# Reshaping a nanobody interface against an HMA domain-containing protein

Target, an HMA domain-containing protein from Bacteroidota: MTLRIKIKNCTDCKMSITKEPEAVEAFINSKEKIEVETNDQEDNISINIGKNEDGTIYVQIWDALKTEYVIYKDGKNLFEEYL

Starting nanobody (VHH): EVQLVESGGGVVQPGGSLRLSCAASGFTVSDYDMYWYRQAAGIERELIASIVTEGYTAYVKSVKGRFTISRDNSENTMYLQMNSLRAEDTGLYYCAKNSLISLGPGEPVGSSDKYWGQGTLVTVSS

The two are predicted to dock like this:
């Protein structure tokens, strides 16, 4: 286990989560949280945070070294359906 | 003006094939992450396939191995080849464009905002 980054949606709206390079998208509700876990000490996880036109927040996650990483919600792979 | 026009939907028997097209105008298809979604009655839109500027593709498990997303940059058009169709594939199919330009491999400047086409209806029935 090398790195875990926890992200919580403290906004009043759904928050978009995008995993790169696959460009798959999921949403988490207000007060929900995710955990980004890398199994490689050399990972360079990047997180882009911005605002959509309707004021909702997006979070885009990618690894510049293109190593394997997983995004968990409640202990489960958030993007399991796109494996 | 950005426009996405889907076509190729129709009625087909189970086991059949359809090819959906997404003709784009007002932008270059290869500069953006592009998507196919579908929506069955009473259900939220489901992301079923994506293609990023560097050519990576992703599919939801229920269509993987049966559907193929692709694009033809000379025609500025994205496609969805749908094989081995099943009744559960019935729905409105939308193409979508990420609102922001991709900066290249592994460095997208992201937004969850998308431009949407009008949808094309696919009906799989006997």
């Amino acid at each position: 286990m090398t790195l875990r980054i926890k992200i919580k949606n403290c906004t009043d709206c759904k928050m978009s989560i995008t995993k790169e390079p696959e460009a798959v998208e999921a949403f988490i509700n207000s007060k929900e949280k995710i955990e980004v876990e890398t199994n490689d000490q050399e990972d360079n996880i990047s997180i882009n945070i911005g605002k959509n036109e309707d004021g909702t927040i997006y979070v885009q996650i990618w690894d510049a070294l293109k190593t394997e990483y997983v995004i968990y919600k409640d202990g489960k792979n958030l993007f399991e359906e796109y494996l | 003006e950005v426009q996405l026009v889907e076509s190729g939907g129709g009625v087909v028997q189970p086991g059949g094939s359809l090819r959906l097209s997404c003709a784009a105008s007002g932008f270059t298809v290869s500069d953006y992450d592009m998507y196919w979604y579908r929506q069955a009655a009473g259900i939220e839109r489901e992301l079923i396939a994506s293609i990023v500027t560097e050519g990576y593709t992703a599919y939801v498990k229920s269509v993987k191995g049966r559907f193929t997303i692709s694009r033809d940059n000379s025609e500025n058009t994205m496609y969805l080849q749908m094989n081995s169709l099943r009744a559960e594939d019935t729905g409105l199919y939308y193409c979508a464009k990420n609102s922001l330009i991709s900066l290249g491999p592994g460095e997208p400047v992201g937004s969850s905002d998308k431009y949407w086409g009008q949808g094309t209806l696919v009906t799989v029935s006997s």

Every structure and outcome here is computed, not measured. Numbering runs sequentially along each chain rather than by an antibody scheme.

The site spans several strands and their neighboring loops. The binder's CDR1 and CDR2 meet target Glu20 to Ala23, while its framework rests against target Val24 and Glu80 to Leu83. CDR3 reaches across target Tyr58 and Gln60 to Asn52 and the acidic Glu53 and Asp54.

## CDR3 and CDR2 along the target's strands

Step 1 combines T57I in CDR2 with E107Y and S112M in CDR3. With these replacements, binding is predicted to improve. Binder Met112 gives up the serine's side-chain hydrogen bond to target Asn52, keeps the backbone one, and settles against target Thr18 and Tyr58. A flexible, nonpolar chain plausibly suits this strand surface. Binder Ile57 makes no lasting contact and Tyr107 only grazes target Asn48 and Trp62, though either may contribute. All three enter the working design, the best so far, against which each new step is judged.

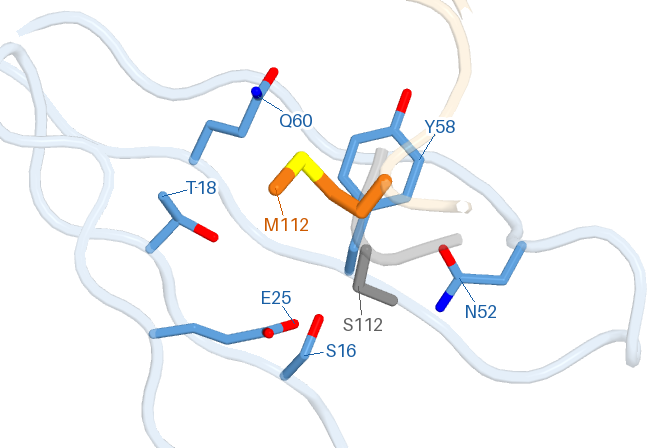
S112M near target Thr18, Asn52 and Tyr58, with the old side chain in gray, the new in orange and target residues in blue. Throughout, dashed lines are the polar contacts of just the one model drawn; some don't hold up in repeat predictions, and the text doesn't count them.

Step 2 makes G106P, D113S and K114D in CDR3, which appear to compromise predicted binding severely. The variant cannot be placed reliably, so only the old contacts offer clues. Binder Gly106 sits beside target Trp62, Asp113 hydrogen-bonds to the backbone of target Glu53, and Lys114 forms a salt bridge with target Glu25. Reversing that lysine's charge would set acid against acid, a likely contributor.

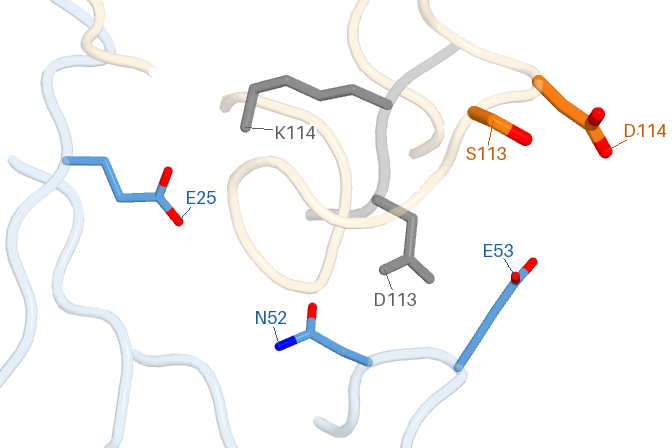
D113S and K114D superimposed on the earlier pose, beside target Glu25, Asn52 and Glu53.

In step 3, with Y59T, P105I and M112I, modelled binding suffers greatly, and no dependable pose emerges. In the working design, binder Tyr59 brushes target Glu81 and Tyr82, and binder Pro105 leans on target Leu65. Isoleucine branches near the backbone and may not reproduce methionine's reach to target Thr18 and Tyr58, although the three effects cannot be separated.

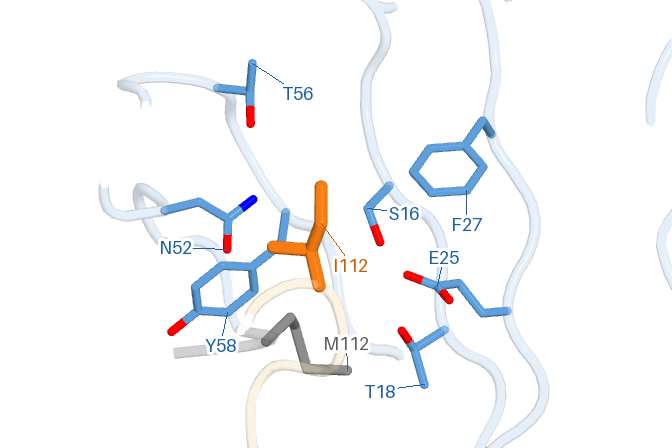
M112I with target Thr18, Glu25, Asn52 and Tyr58.

Step 4 introduces V52T and G55D in CDR2, plus D113E. Binding would be expected to stay about the same. Binder Thr52 sits more closely against target Glu22, while binder Asp55 finds no steady partner. Binder Glu113 hydrogen-bonds to the backbone of target Asp54 instead of Glu53, but remains an acid among acids. Gains at target Ala23 may offset losses at target Glu80 and Leu65. The working design is unchanged.

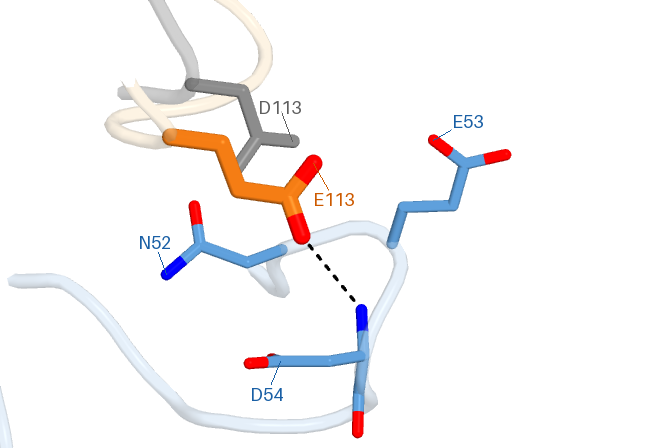
D113E beside target Asn52, Glu53 and Asp54.

Step 5 tries A58E, P105M and D113Y, which appear to weaken computed binding sharply. The variant's placement is uncertain. Binder Ala58 in CDR2 lies near target Glu22 and Val24, where glutamate could bring both crowding and repulsion. The other two replacements alter residues that rest on target Leu65, Asn52 and Glu53.

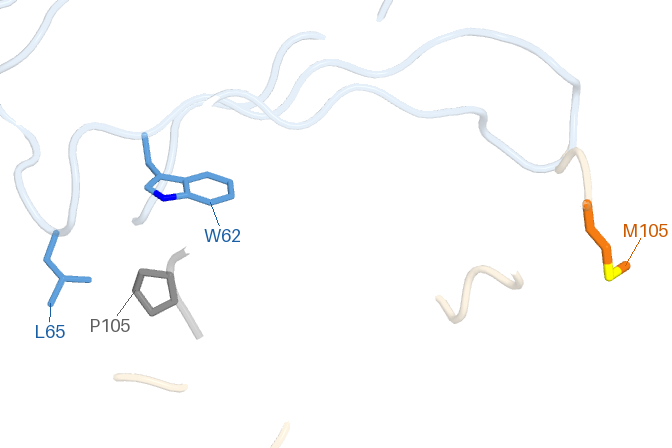
P105M superimposed on the earlier pose, near target Trp62 and Leu65.

## Around target Ala23 and Trp62

For step 6, D33T and Y35F in CDR1 together with V52T, predicted binding improves. Binder Asp33 lies close to the like-charged target Glu20, whereas Thr33 is neutral and just reaches target Ala23. Binder Phe35 fits against that alanine more closely than the tyrosine does, and binder Thr52 keeps valine's faint contacts. Less repulsion and closer packing are reasonable explanations. All three replacements join the working design.

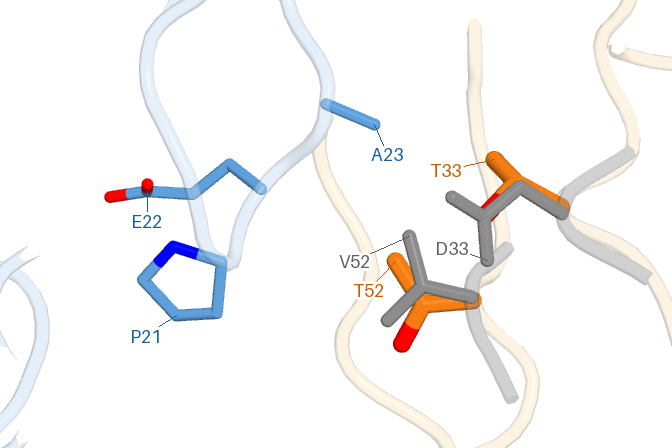
V52T and D33T beside target Pro21, Glu22 and Ala23.

Step 7 applies F35Y, P105L and D113E, and binding would be expected to weaken. Binder Tyr35 still lies against target Ala23. Binder Leu105, however, loses the packing that proline now makes with target Trp62, and binder Glu113 loses target Asn52 and the hydrogen bond to target Glu53 while staying near its charge. The CDR3 changes are therefore the likelier cause, and the variant is set aside.

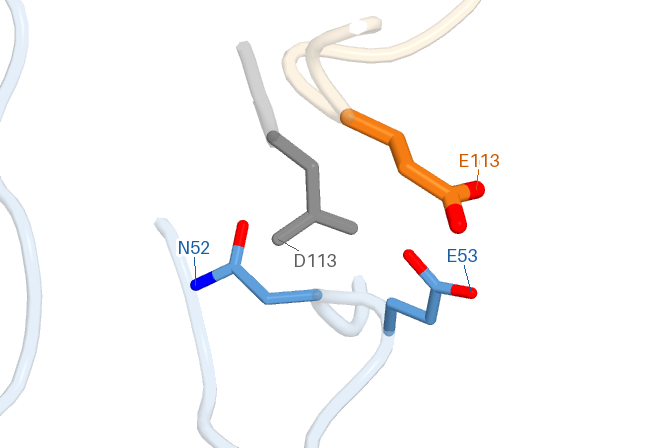
D113E next to target Asn52 and Glu53.

Step 8 brings Y59F, L100Y and P105Y, which appear neutral for modelled binding. Binder Tyr100 in CDR3 adds hydrogen bonds to target Glu20 and Gln60, but binder Tyr105 only skims target Trp62. Binder Phe59 remains at the fringe of target Glu81 and Tyr82. Gain and loss may cancel, or the new hydrogen bonds may merely replace bonds to water. None of these replacements is kept.

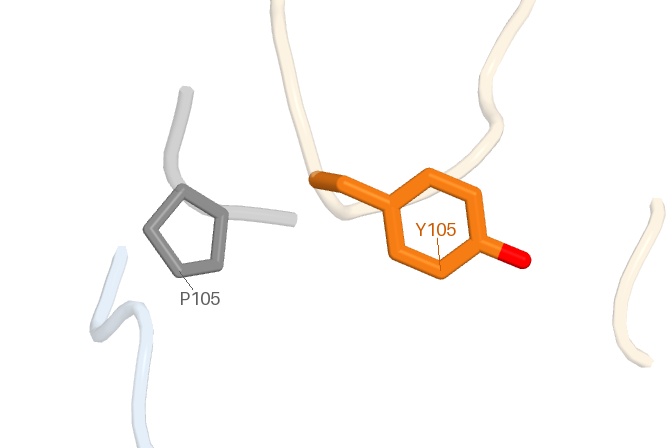
P105Y with the old binder superimposed on the new pose, and no target residue near enough to draw.

## The CDR3 segment facing target Asn52 and Tyr58

With S111R, M112L and D113A in step 9, computed binding suffers badly. The pose shifts, and although the backbone of binder Arg111 bonds to target Glu25, binder Leu112 no longer covers target Thr18 and Tyr58, and binder Ala113 loses steady contact. The hydrogen bond from binder Gly110 to target Tyr58 also disappears. This suggests that the segment helps position the whole nanobody.

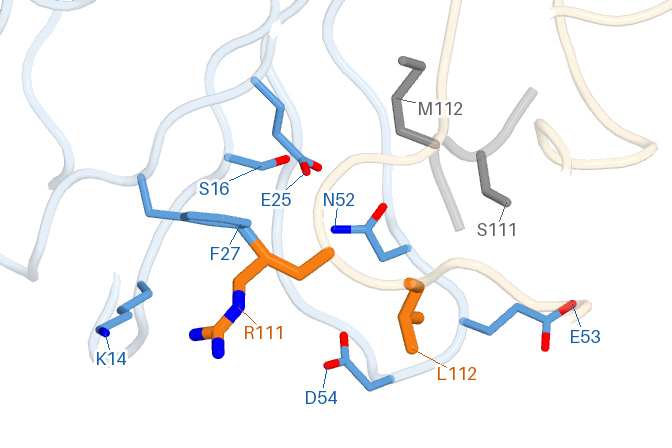
S111R and M112L with the old binder superimposed on the new pose, near target Glu25, Asn52 and Glu53.

Step 10 makes T52F, P105S and M112Q. Binding is expected to be heavily compromised, and the model settles on no trustworthy arrangement. Glutamine is about as long as methionine but would put a polar amide against target Thr18 and Tyr58. Binder Phe52 may also crowd target Pro21 to Ala23, and serine offers target Trp62 less nonpolar surface than proline.

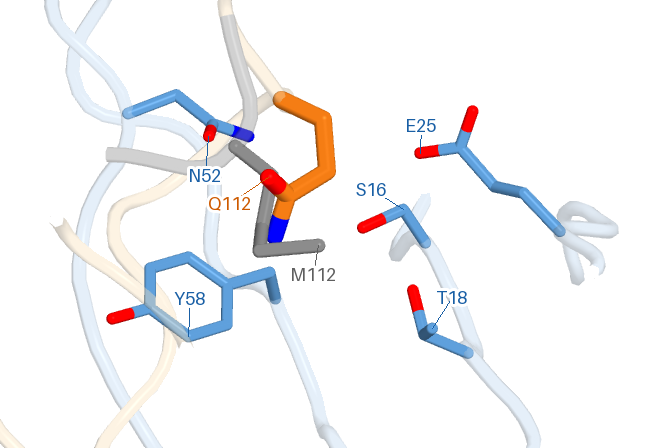
M112Q superimposed on the earlier pose, among target Thr18, Glu25, Asn52 and Tyr58.

Step 11 combines A58Y, S111T and M112D, which appear to reduce predicted binding drastically. With no reliable pose, explanations are tentative. Binder Asp112 would exchange nonpolar packing for a negative charge near target Glu25. Tyrosine adds bulk beside target Glu22 and Val24, and threonine adds a branch where serine lightly meets target Lys51, Asn52 and Tyr58.

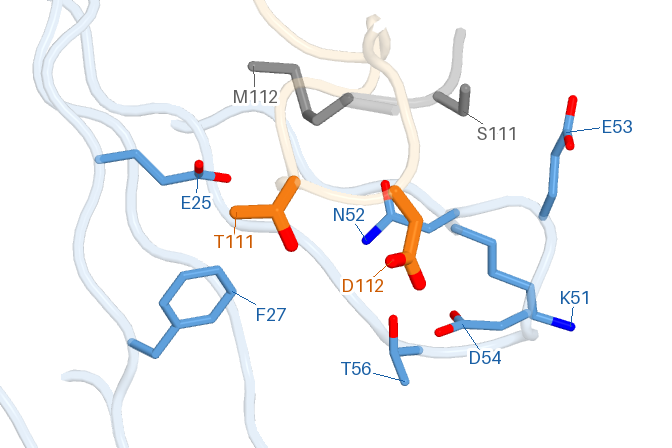
M112D and S111T superimposed on the earlier pose, near target Glu25, Lys51, Asn52 and Glu53.

In step 12, under F35E, G110W and S111D, modelled binding falls steeply, and the variant has no well-defined position. Binder Gly110 brings its backbone within bonding distance of target Tyr58, an approach tryptophan could obstruct. The ring covering target Ala23 is also removed, and two more acids face an already acidic site. The working design remains that of step 6.

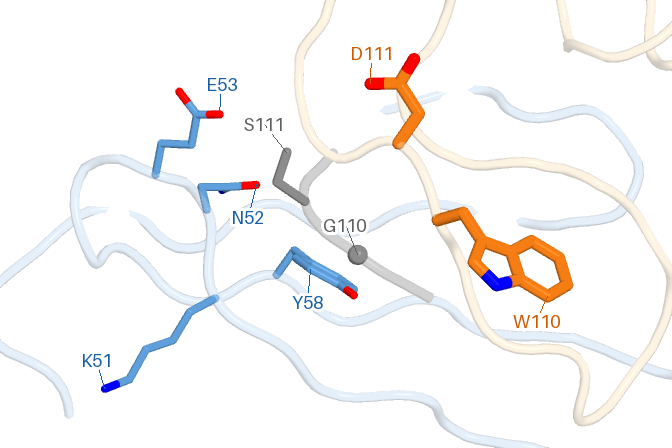
S111D and G110W superimposed on the earlier pose, beside target Lys51, Asn52, Glu53 and Tyr58.

## The target's Glu20 to Glu22 loop and its neighbors

Step 13 introduces T33S, Y56A and P105A, and binding would be expected to drop sharply. Binder Ala56 in CDR2 loses the tyrosine's packing against target Pro21, binder Ser33 no longer reaches target Ala23, and binder Ala105 trades target Trp62 for a glancing contact with target Ala64. Shrinking three side chains probably removes too much contact surface, despite a new backbone hydrogen bond between binder Tyr59 and target Leu83.

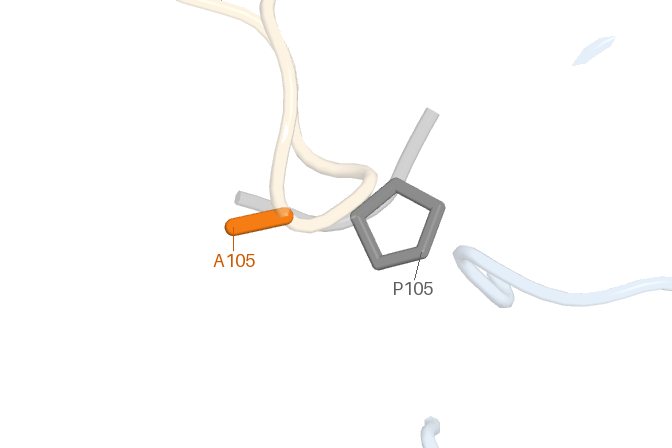
P105A with the old binder superimposed on the new pose, and no target residue within drawing distance.

Step 14 tries Y56V, G104Y and P105W, which appear to leave computed binding about level. Binder Val56 still rests on target Pro21, hinting that nonpolar contact matters more here than an aromatic ring. Binder Tyr104, like the glycine, only grazes target Trp62, while binder Trp105 lies against target Ala64 instead. The working design stays as it is.

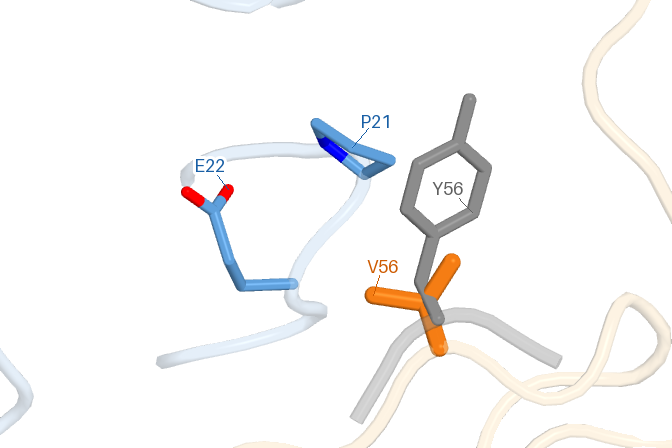
Y56V beside target Pro21 and Glu22.

For step 15, with T52E, Y59V and G110Q, predicted binding suffers greatly. The contacts explain little of this: binder Gln110 keeps the backbone bond to target Tyr58 and binder Val59 stays peripheral, though binder Lys61 loses its packing against target Glu80. Binder Glu52 may be unwelcome near the acidic loop, or position 110 may need glycine's flexibility.

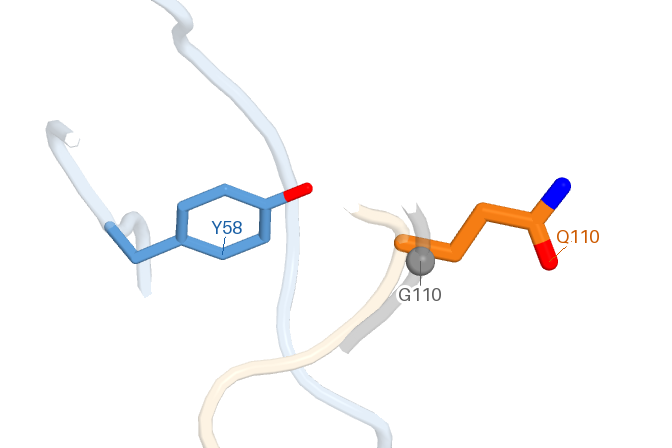
G110Q next to target Tyr58.

Step 16 makes T33R, F35Y and L100G, and binding is expected to improve. Binder Arg33 forms a salt bridge with target Glu20 and lies against target Ala23, whose backbone now hydrogen-bonds to binder Tyr35. Binder Gly100 gives up a faint contact with target Gln60, while binder Val109 gains packing and a backbone bond there. The progression at position 33 from acidic to neutral to basic suggests that charge matching helps, although no step isolates it. All three replacements are carried forward.

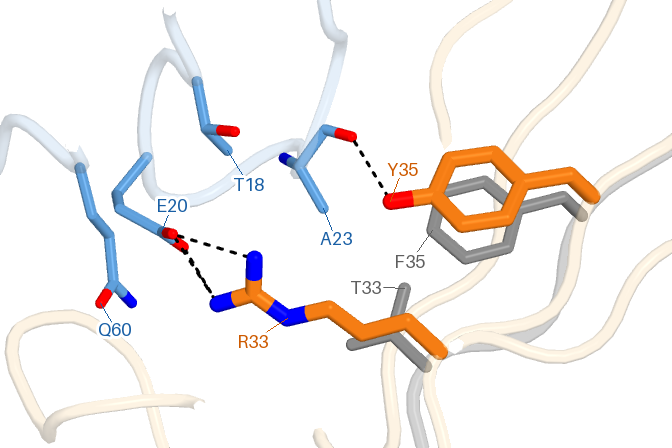
T33R and F35Y with target Thr18, Glu20, Ala23 and Gln60.

## The interface as a whole

The best design comes from step 16 and differs from the start by D33R, V52T, T57I, L100G, E107Y and S112M. It is predicted to bind far better than the starting nanobody, with moderate confidence in the modelled interface.

Its sequence: EVQLVESGGGVVQPGGSLRLSCAASGFTVSDYRMYWYRQAAGIERELIASITTEGYIAYVKSVKGRFTISRDNSENTMYLQMNSLRAEDTGLYYCAKNSGISLGPGYPVGSMDKYWGQGTLVTVSS

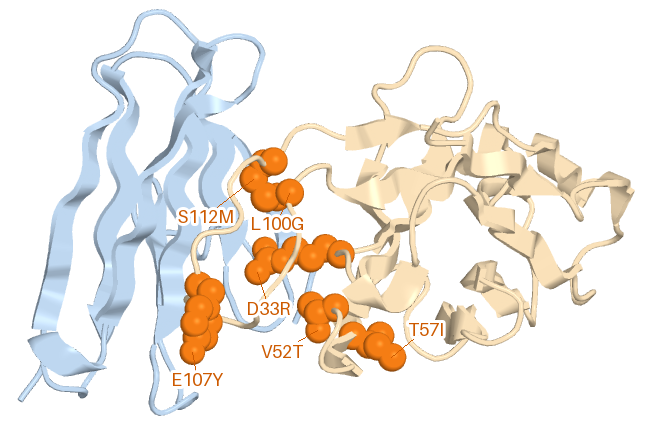
The whole final complex, with the target in pale blue, the binder in pale orange and side chains that differ from the start as orange spheres.

Because the replacements come in groups, preferences at single positions are inferences. The predictions favor positive binder residues opposite the target's acids, with Arg33 facing target Glu20 and Lys114 facing target Glu25. They also favor an aromatic ring at binder position 35 over target Ala23, and enough nonpolar bulk at 56 to reach target Pro21. In CDR3 they favor Gly110, Ser111 and a flexible, nonpolar Met112 against target Asn52 and Tyr58. Binder Leu47, Val60 and Lys61, never varied, supply the framework's contact with target Glu80 to Tyr82.

The combinations to avoid are those that replace binder residues 110 to 112, reverse the charge at 114, enlarge Ala58 or trim position 56 to alanine. Added acids facing target Glu20 to Glu25 are also disfavored, whereas complementary charge and close nonpolar packing accompany the predicted gains.